Nanobody variants against the corrinoid adenosyltransferase MMAB

Target, MMAB: MFHVTNLFKLMESTSLRKLSSKSFPKIYTKTGDKGTSATYTGERRSKDDVIFEALGSTDELSSAIGLAAEYCKDQDLISRLQQVQCVLQDIGSCVATPHSSAREAHLKNTQFTPIYTEDLENWIDRYTEELPPLKNFILPSGGLCSAHLHVARSICRRAERRVVPLVKANEISQEPLKYLNRLSDFLFTAARFAAMKDGREEKNYQRPKHLDKSDSVK

Starting nanobody (VHH): QVQLVESGGGVVQPGRSLRLSCAASGSNFSIYYMGWYRQAPGKQRELVASIYSSTGSTNYADSVKGRFTISRDNSKNTMYLQMNSLKPEDTAVYYCYARASVYGPGGLWMLADYWGQGTQVTVSS

The site combined a helical surface, carrying target Glu121, Asp125, Arg182, Asp185 and Phe188, with loops bearing the hydrophobic Leu134, Phe137 and Tyr205. The starting nanobody set CDR1 by target Arg182 and CDR2 by Glu121, while CDR3 stretched from Asp125 to the hydrophobic loops. All structures and effects on binding were computed from a model's assessment of the interface, and none was measured.

Residues are numbered sequentially along each chain, without an antibody numbering scheme. Every mutation was in the nanobody, and each mutant was made from and compared with the template, the best design up to that point.

Ser101Ala/Leu111Phe had far lower predicted affinity than the starting design. In the template's CDR3, Ser101 hydrogen-bonded to target Asp185, and Leu111 lay against target Asp185 and Phe188. Alanine removed the hydroxyl, and the phenylalanine ring may have crowded the same patch. The mutant could not be placed reliably on the target, so neither explanation could be checked.

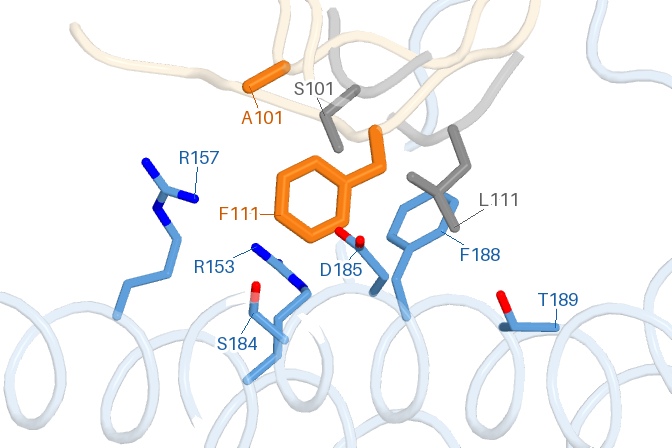
Ser101Ala/Leu111Phe near target Asp185 and Phe188, with old side chains in gray, new ones in orange and target residues in blue. These views use one predicted model apiece and draw its polar contacts as dashes; the discussion ignores those that don't recur across predictions.

Thr55Tyr/Pro105Lys/Met110Arg was strongly disfavored by the calculation. Thr55 in CDR2 had hydrogen-bonded to target Glu121, while in CDR3 Pro105 had grazed target Phe137 and Met110 had nestled among target Leu134, Asn136, Phe137 and Phe188. Putting a charge into that largely nonpolar cluster was a plausible cost, but no dependable complex emerged, and any of the mutations could have contributed.

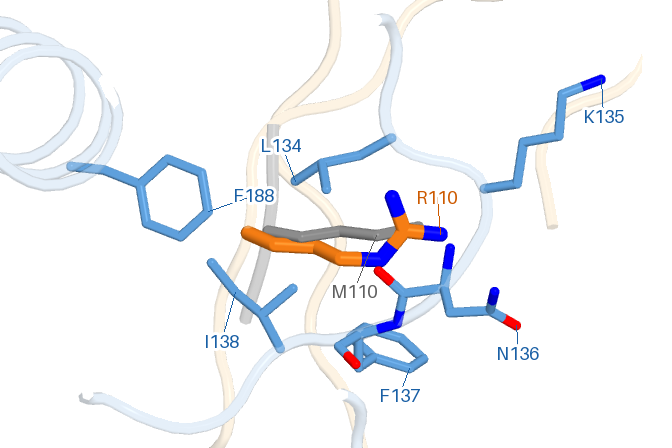
Met110Arg, overlaid on the template's pose, with target Leu134, Phe137 and Phe188.

For Leu108Ile/Trp109Val/Met110Tyr, predicted affinity was much lower. This CDR3 stretch had supplied much of the hydrophobic contact: Leu108 with target Phe137 and Tyr205, Trp109 with target Arg153 and Phe188, and Met110 with the cluster around target Leu134. The mutant's binding geometry was uncertain. Since the replacements were all uncharged, altered branching and size may have spoiled the fit.

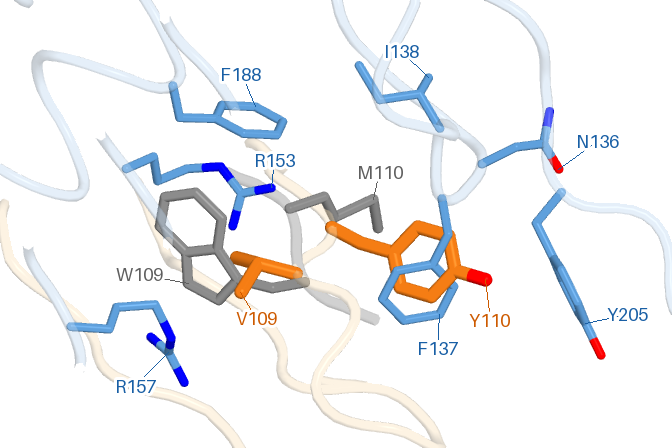
Trp109Val/Met110Tyr, overlaid on the template's pose, with target Phe137, Arg153 and Phe188.

Tyr32Met/Gly104Lys was strongly favored and became the template. In CDR1, Tyr32 had rested on target Arg182, whereas methionine also reached target Glu121 and Ile124. In CDR3, Gly104 had hardly met target Phe137, but lysine lay against both that ring and target Tyr205. The flexible side chains seemed to extend the packing at both ends of the site, although their separate contributions were not resolved.

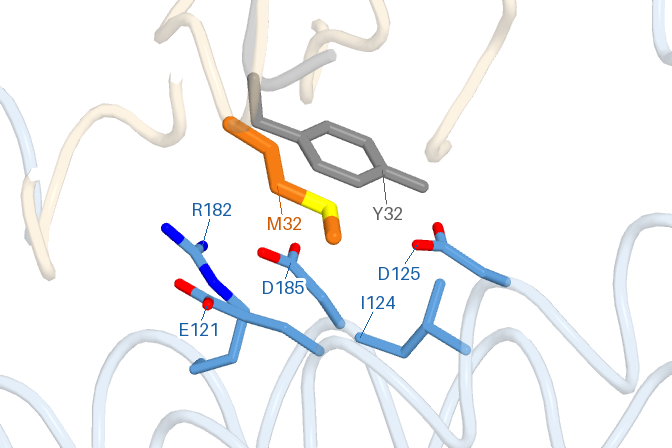
Tyr32Met with target Glu121, Ile124 and Arg182.

Ser54Leu/Ser101Thr left predicted affinity about the same, and the template was kept. Ser54 in CDR2 had hydrogen-bonded to target Arg182 and the backbone of Lys178; leucine instead packed against target Asn181 and Arg182. Thr101 formed a hydrogen bond to target Asp185, which Ser101 only brushed in this template, and binder Ser57 gained one to target Glu118. The gains and losses may have cancelled.

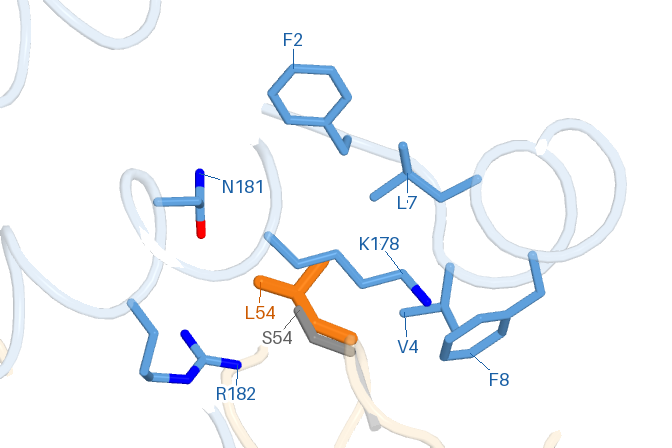
Ser54Leu with target Lys178, Asn181 and Arg182.

The calculation heavily disfavored Phe29Met/Ser101Ile/Trp109Arg and gave no trustworthy complex. Phe29 in CDR1 had made no consistent target contact, and Ser101 had only skimmed target Asp185. Trp109, however, had spread across target Arg153, Arg157, Ser184, Asp185 and Phe188. Loss of that ring, crowding by the branched isoleucine and weaker internal support for CDR1 were all possible causes that this mutant could not distinguish.

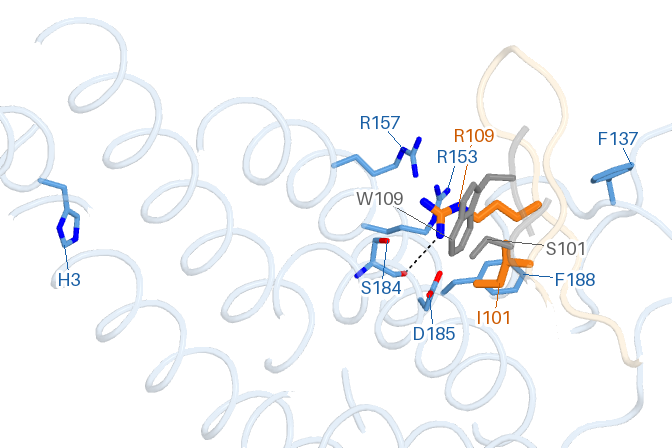
Ser101Ile/Trp109Arg with target Arg157, Asp185 and Phe188.

Leu108Tyr/Leu111Pro gave far lower predicted affinity. Leu108 had leaned on target Phe137 and Tyr205, and Leu111 on target Asp185 and Phe188. Proline restricts the backbone and lacks an amide hydrogen, so it may have distorted CDR3, while tyrosine may have been too large for its place. The new contacts could not be assigned with confidence.

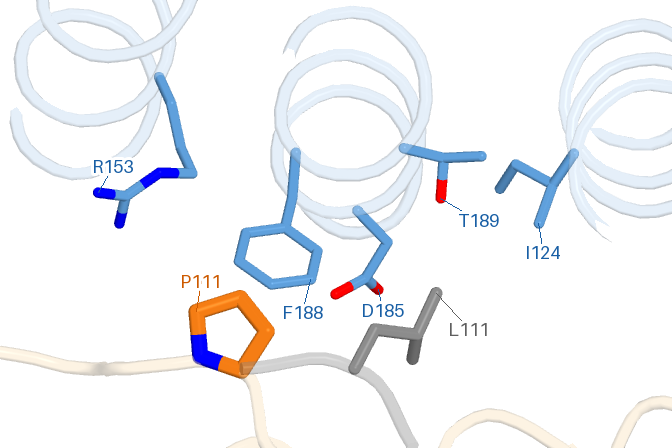
Leu111Pro with target Asp185 and Phe188.

Phe29His/Tyr52Phe was disfavored by a wide margin, with no reliable placement on the target. Tyr52 in CDR2 had packed against target Glu121 and hydrogen-bonded to Asp125. Phenylalanine kept the ring but lacked the hydroxyl suited to a carboxylate partner. Phe29 had no lasting target contact, though a more polar histidine there could have unsettled CDR1, so the hydroxyl could not be singled out.

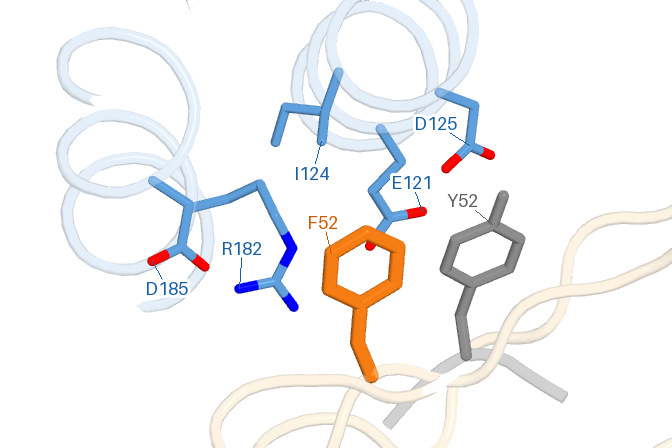
Tyr52Phe with target Glu121 and Asp125.

With Tyr52Ser/Thr55Tyr, predicted affinity fell sharply. Tyr52 had bridged target Glu121 and Asp125, and Thr55 had fitted against target Thr117, Glu118 and Glu121, hydrogen-bonding to the last. Both replacements retained a hydroxyl, but at a very different distance from the backbone. The model found no convincing arrangement, which suggested that reach and size mattered in CDR2 as well as the functional group.

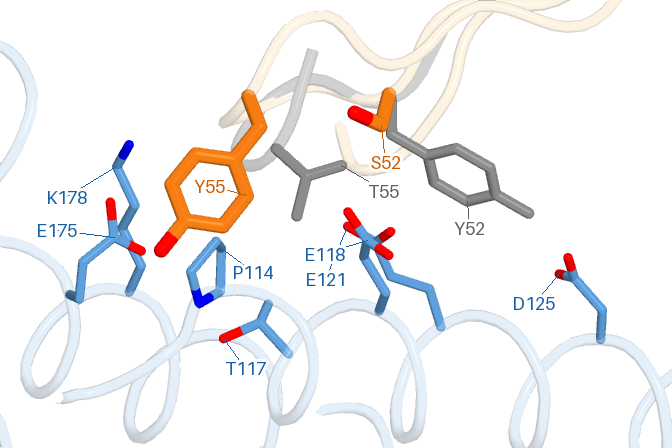
Tyr52Ser/Thr55Tyr, overlaid on the template's pose, with target Thr117, Glu121 and Asp125.

Tyr33Lys/Lys104Gly/Trp109Arg had higher predicted affinity and was carried forward. In CDR1, Tyr33 had scarcely reached target Asp125, whereas lysine made a salt bridge to it. Arg109 exchanged the broad packing of tryptophan for a salt bridge to target Asp185 and a hydrogen bond to Ser184, despite lying near the positive target Arg157. Restoring Gly104 gave up the lysine's packing, although binder Pro105 now settled on target Phe137. Pairing with the aspartates probably outweighed the losses. Arginine at 109 was thus acceptable in this setting, even though it had appeared in a disfavored mutant.

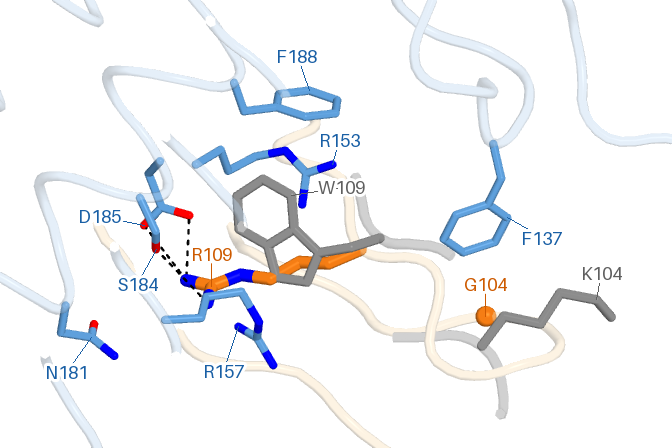
Lys104Gly/Trp109Arg with target Phe137, Arg157, Ser184 and Asp185.

Tyr52Val/Met110Trp was disfavored relative to this new template. Valine lost the tyrosine's hydrogen bonds to target Asn122 and Asp125 and made only marginal contact with Glu121. Trp110 kept the methionine's partners, target Leu134, Phe137 and Phe188, and added Asn136, but binder Val102 and Leu108 came away from target Phe137. Either the shortened CDR2 side chain or displacement by the bulky indole could have explained the decline.

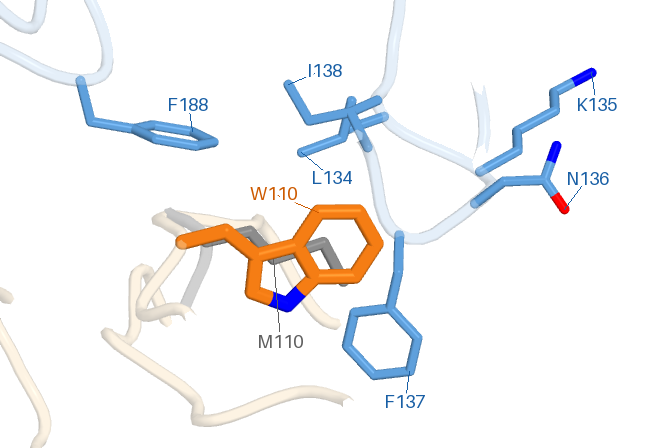
Met110Trp with target Leu134, Asn136, Phe137 and Phe188.

The calculation favored Met32Tyr/Ser54Leu, which became the template. The restored Tyr32 kept the methionine's contacts with target Glu121, Ile124 and Arg182, and added hydrogen bonds to target Asp125 and the Glu121 backbone. Leu54 traded the serine's hydrogen bond to target Glu121 for packing against Lys178 and Arg182, whose long side chains offer nonpolar surface. Elsewhere, the hydrogen bonds from binder Ser101 to target Asp185 and from binder Arg109 to target Ser184 disappeared. Tyr32 engaged more of the target than it had at the start, suggesting that its value depended on its neighbors.

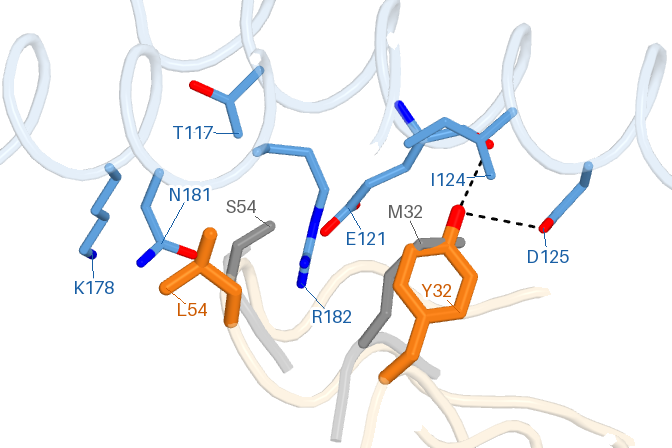
Met32Tyr/Ser54Leu with target Glu121, Asp125, Lys178 and Arg182.

Arg99Lys/Gly104Asp lowered predicted affinity. Arg99 in CDR3 had formed a salt bridge with target Asp125 and rested on Thr128; the shorter lysine kept the charge but lost the bridge and only grazed that threonine. Asp104 met target Phe137, while binder Pro105 lost its packing against target Phe137 and Tyr205. The missing bridge may have counted, as may a carboxylate placed against an aromatic surface.

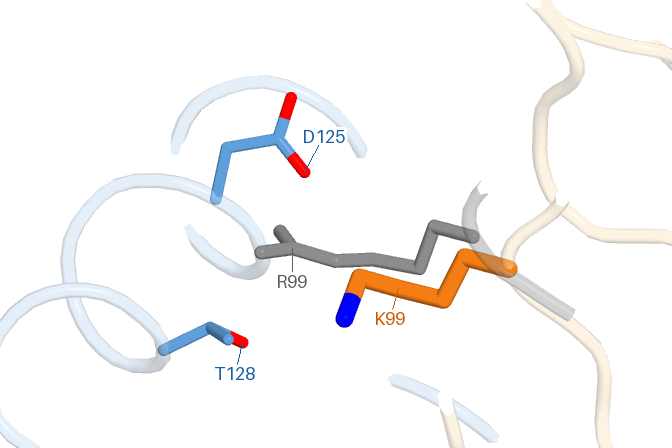
Arg99Lys with target Asp125 and Thr128.

Tyr32Met/Thr55Ser/Arg109Phe was neither clearly favored nor disfavored, so the template stood. Met32 lacked the tyrosine's hydrogen bonds, and Ser55 kept the bond to target Glu121 but no longer reached Thr117. Phe109 gave up the salt bridge and packed against target Arg153, Asp185 and Phe188. That packing, with relief of repulsion near target Arg157, may have offset the lost polar contacts.

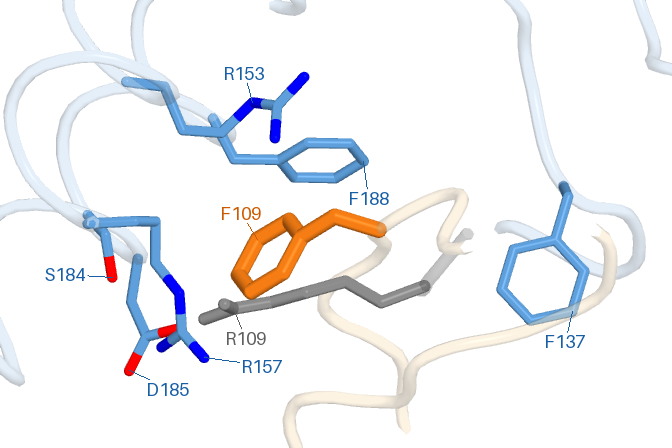
Arg109Phe with target Arg153, Arg157, Asp185 and Phe188.

Predicted affinity was essentially unchanged by Arg99Val/Ser101Met, which was not retained. Val99 had no persistent target contact, so the salt bridge to target Asp125 was gone. Met101 lay against target Asp185, which serine had hardly touched. Either the new packing compensated or the bridge mattered little. The result cautioned against blaming the earlier Arg99Lys/Gly104Asp decline on that bridge alone.

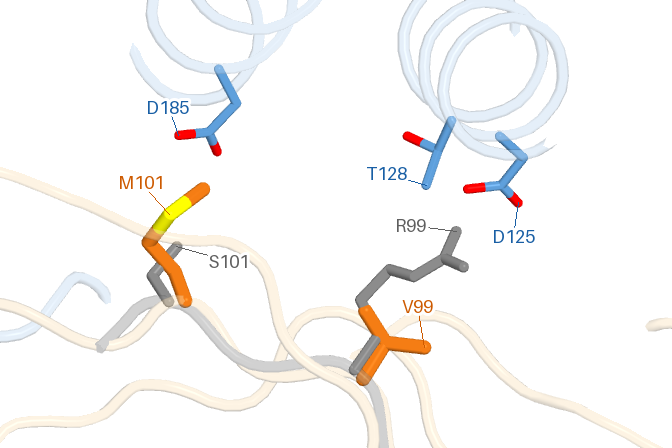
Arg99Val/Ser101Met with target Asp125, Thr128 and Asp185.

Tyr52Asn/Leu54Ile/Tyr103Phe had much lower predicted affinity. Asn52 hydrogen-bonded to target Glu121 but lost the tyrosine's hold on Asp125, and binder Tyr32 also parted from that aspartate. Ile54 kept contact with target Lys178 but not Arg182. Position 103 in CDR3 made only glancing contact with either ring. The cost therefore seemed more likely to lie in CDR2, although no mutation was isolated.

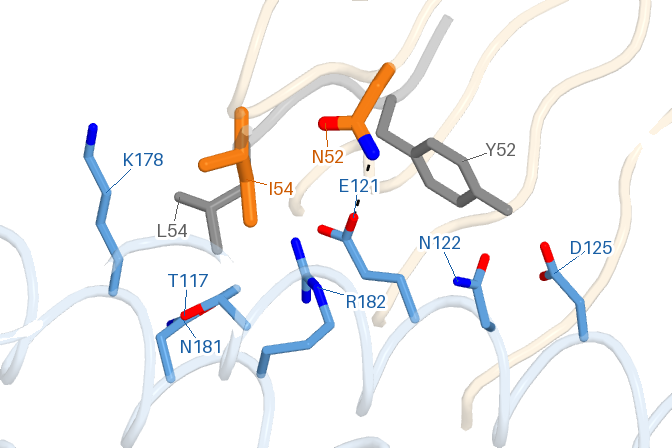
Tyr52Asn/Leu54Ile with target Glu121, Asp125, Lys178 and Arg182.

Leu54Glu/Arg109Leu was disfavored by the calculation. Glu54 preserved the packing against target Lys178 and Arg182, adding a salt bridge to the latter and a hydrogen bond to target Asn181. Leu109 met target Phe188 but could not pair with Asp185. The contacts did not readily explain the decline, since the Phe109 mutant had lost the same bridge without a net penalty. Leucine may have covered too little surface, or stripping water from glutamate may have cost more than its bonds returned.

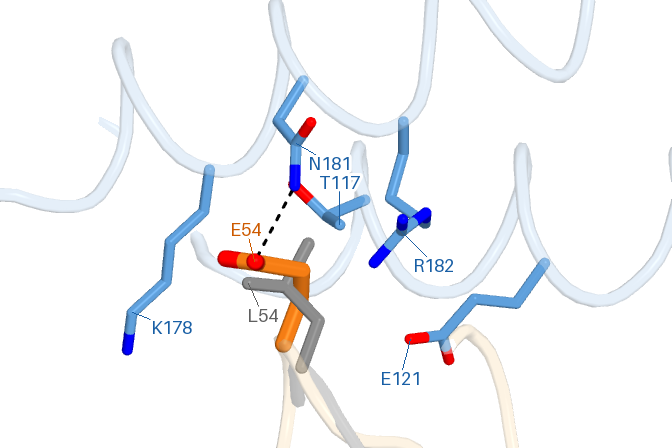
Leu54Glu with target Lys178, Asn181 and Arg182.

The best design was the template produced by Met32Tyr/Ser54Leu. Because positions 32 and 104 had reverted, it differed from the start only by Tyr33Lys/Ser54Leu/Trp109Arg. Its predicted affinity was far higher than that of the starting nanobody, and its interface was modelled with confidence.

Final nanobody: QVQLVESGGGVVQPGRSLRLSCAASGSNFSIYKMGWYRQAPGKQRELVASIYSLTGSTNYADSVKGRFTISRDNSKNTMYLQMNSLKPEDTAVYYCYARASVYGPGGLRMLADYWGQGTQVTVSS

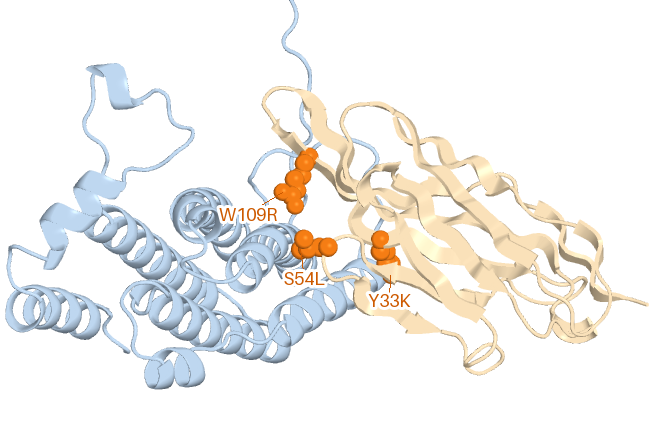
The whole final complex, with the target in pale blue, the nanobody in pale orange and side chains that differ from the start as orange spheres.

Overall, the predictions favored a binder that offered hydrogen-bond donors and positive charge to the target's acidic helical surface. Binder Tyr32, Lys33, Tyr52 and Arg99 converged on target Asp125, while a small hydroxyl side chain at 55 bonded to target Glu121. Leucine at 54 suited the flanks of target Lys178 and Arg182. At 109, arginine paired with target Asp185, though phenylalanine packing there gave a comparable result in one combination. Methionine at 32 and valine at 99 were likewise tolerated alongside other changes. On the hydrophobic loops, the favored arrangement set the nonpolar binder Pro105 and Leu108 against target Phe137 and Tyr205, and binder Met110 against target Leu134 and Phe137.

The calculation disfavored every mutant that replaced binder Tyr52, Leu108, Met110, Leu111 or Phe29, put tyrosine at 55, or introduced an acid at 54 or 104. Those mutations always came with others, so they marked risks rather than individually established penalties. The predictions favored keeping Tyr52 and the shape of the hydrophobic CDR3 side chains, while placing positive charges within reach of target Asp125 and Asp185.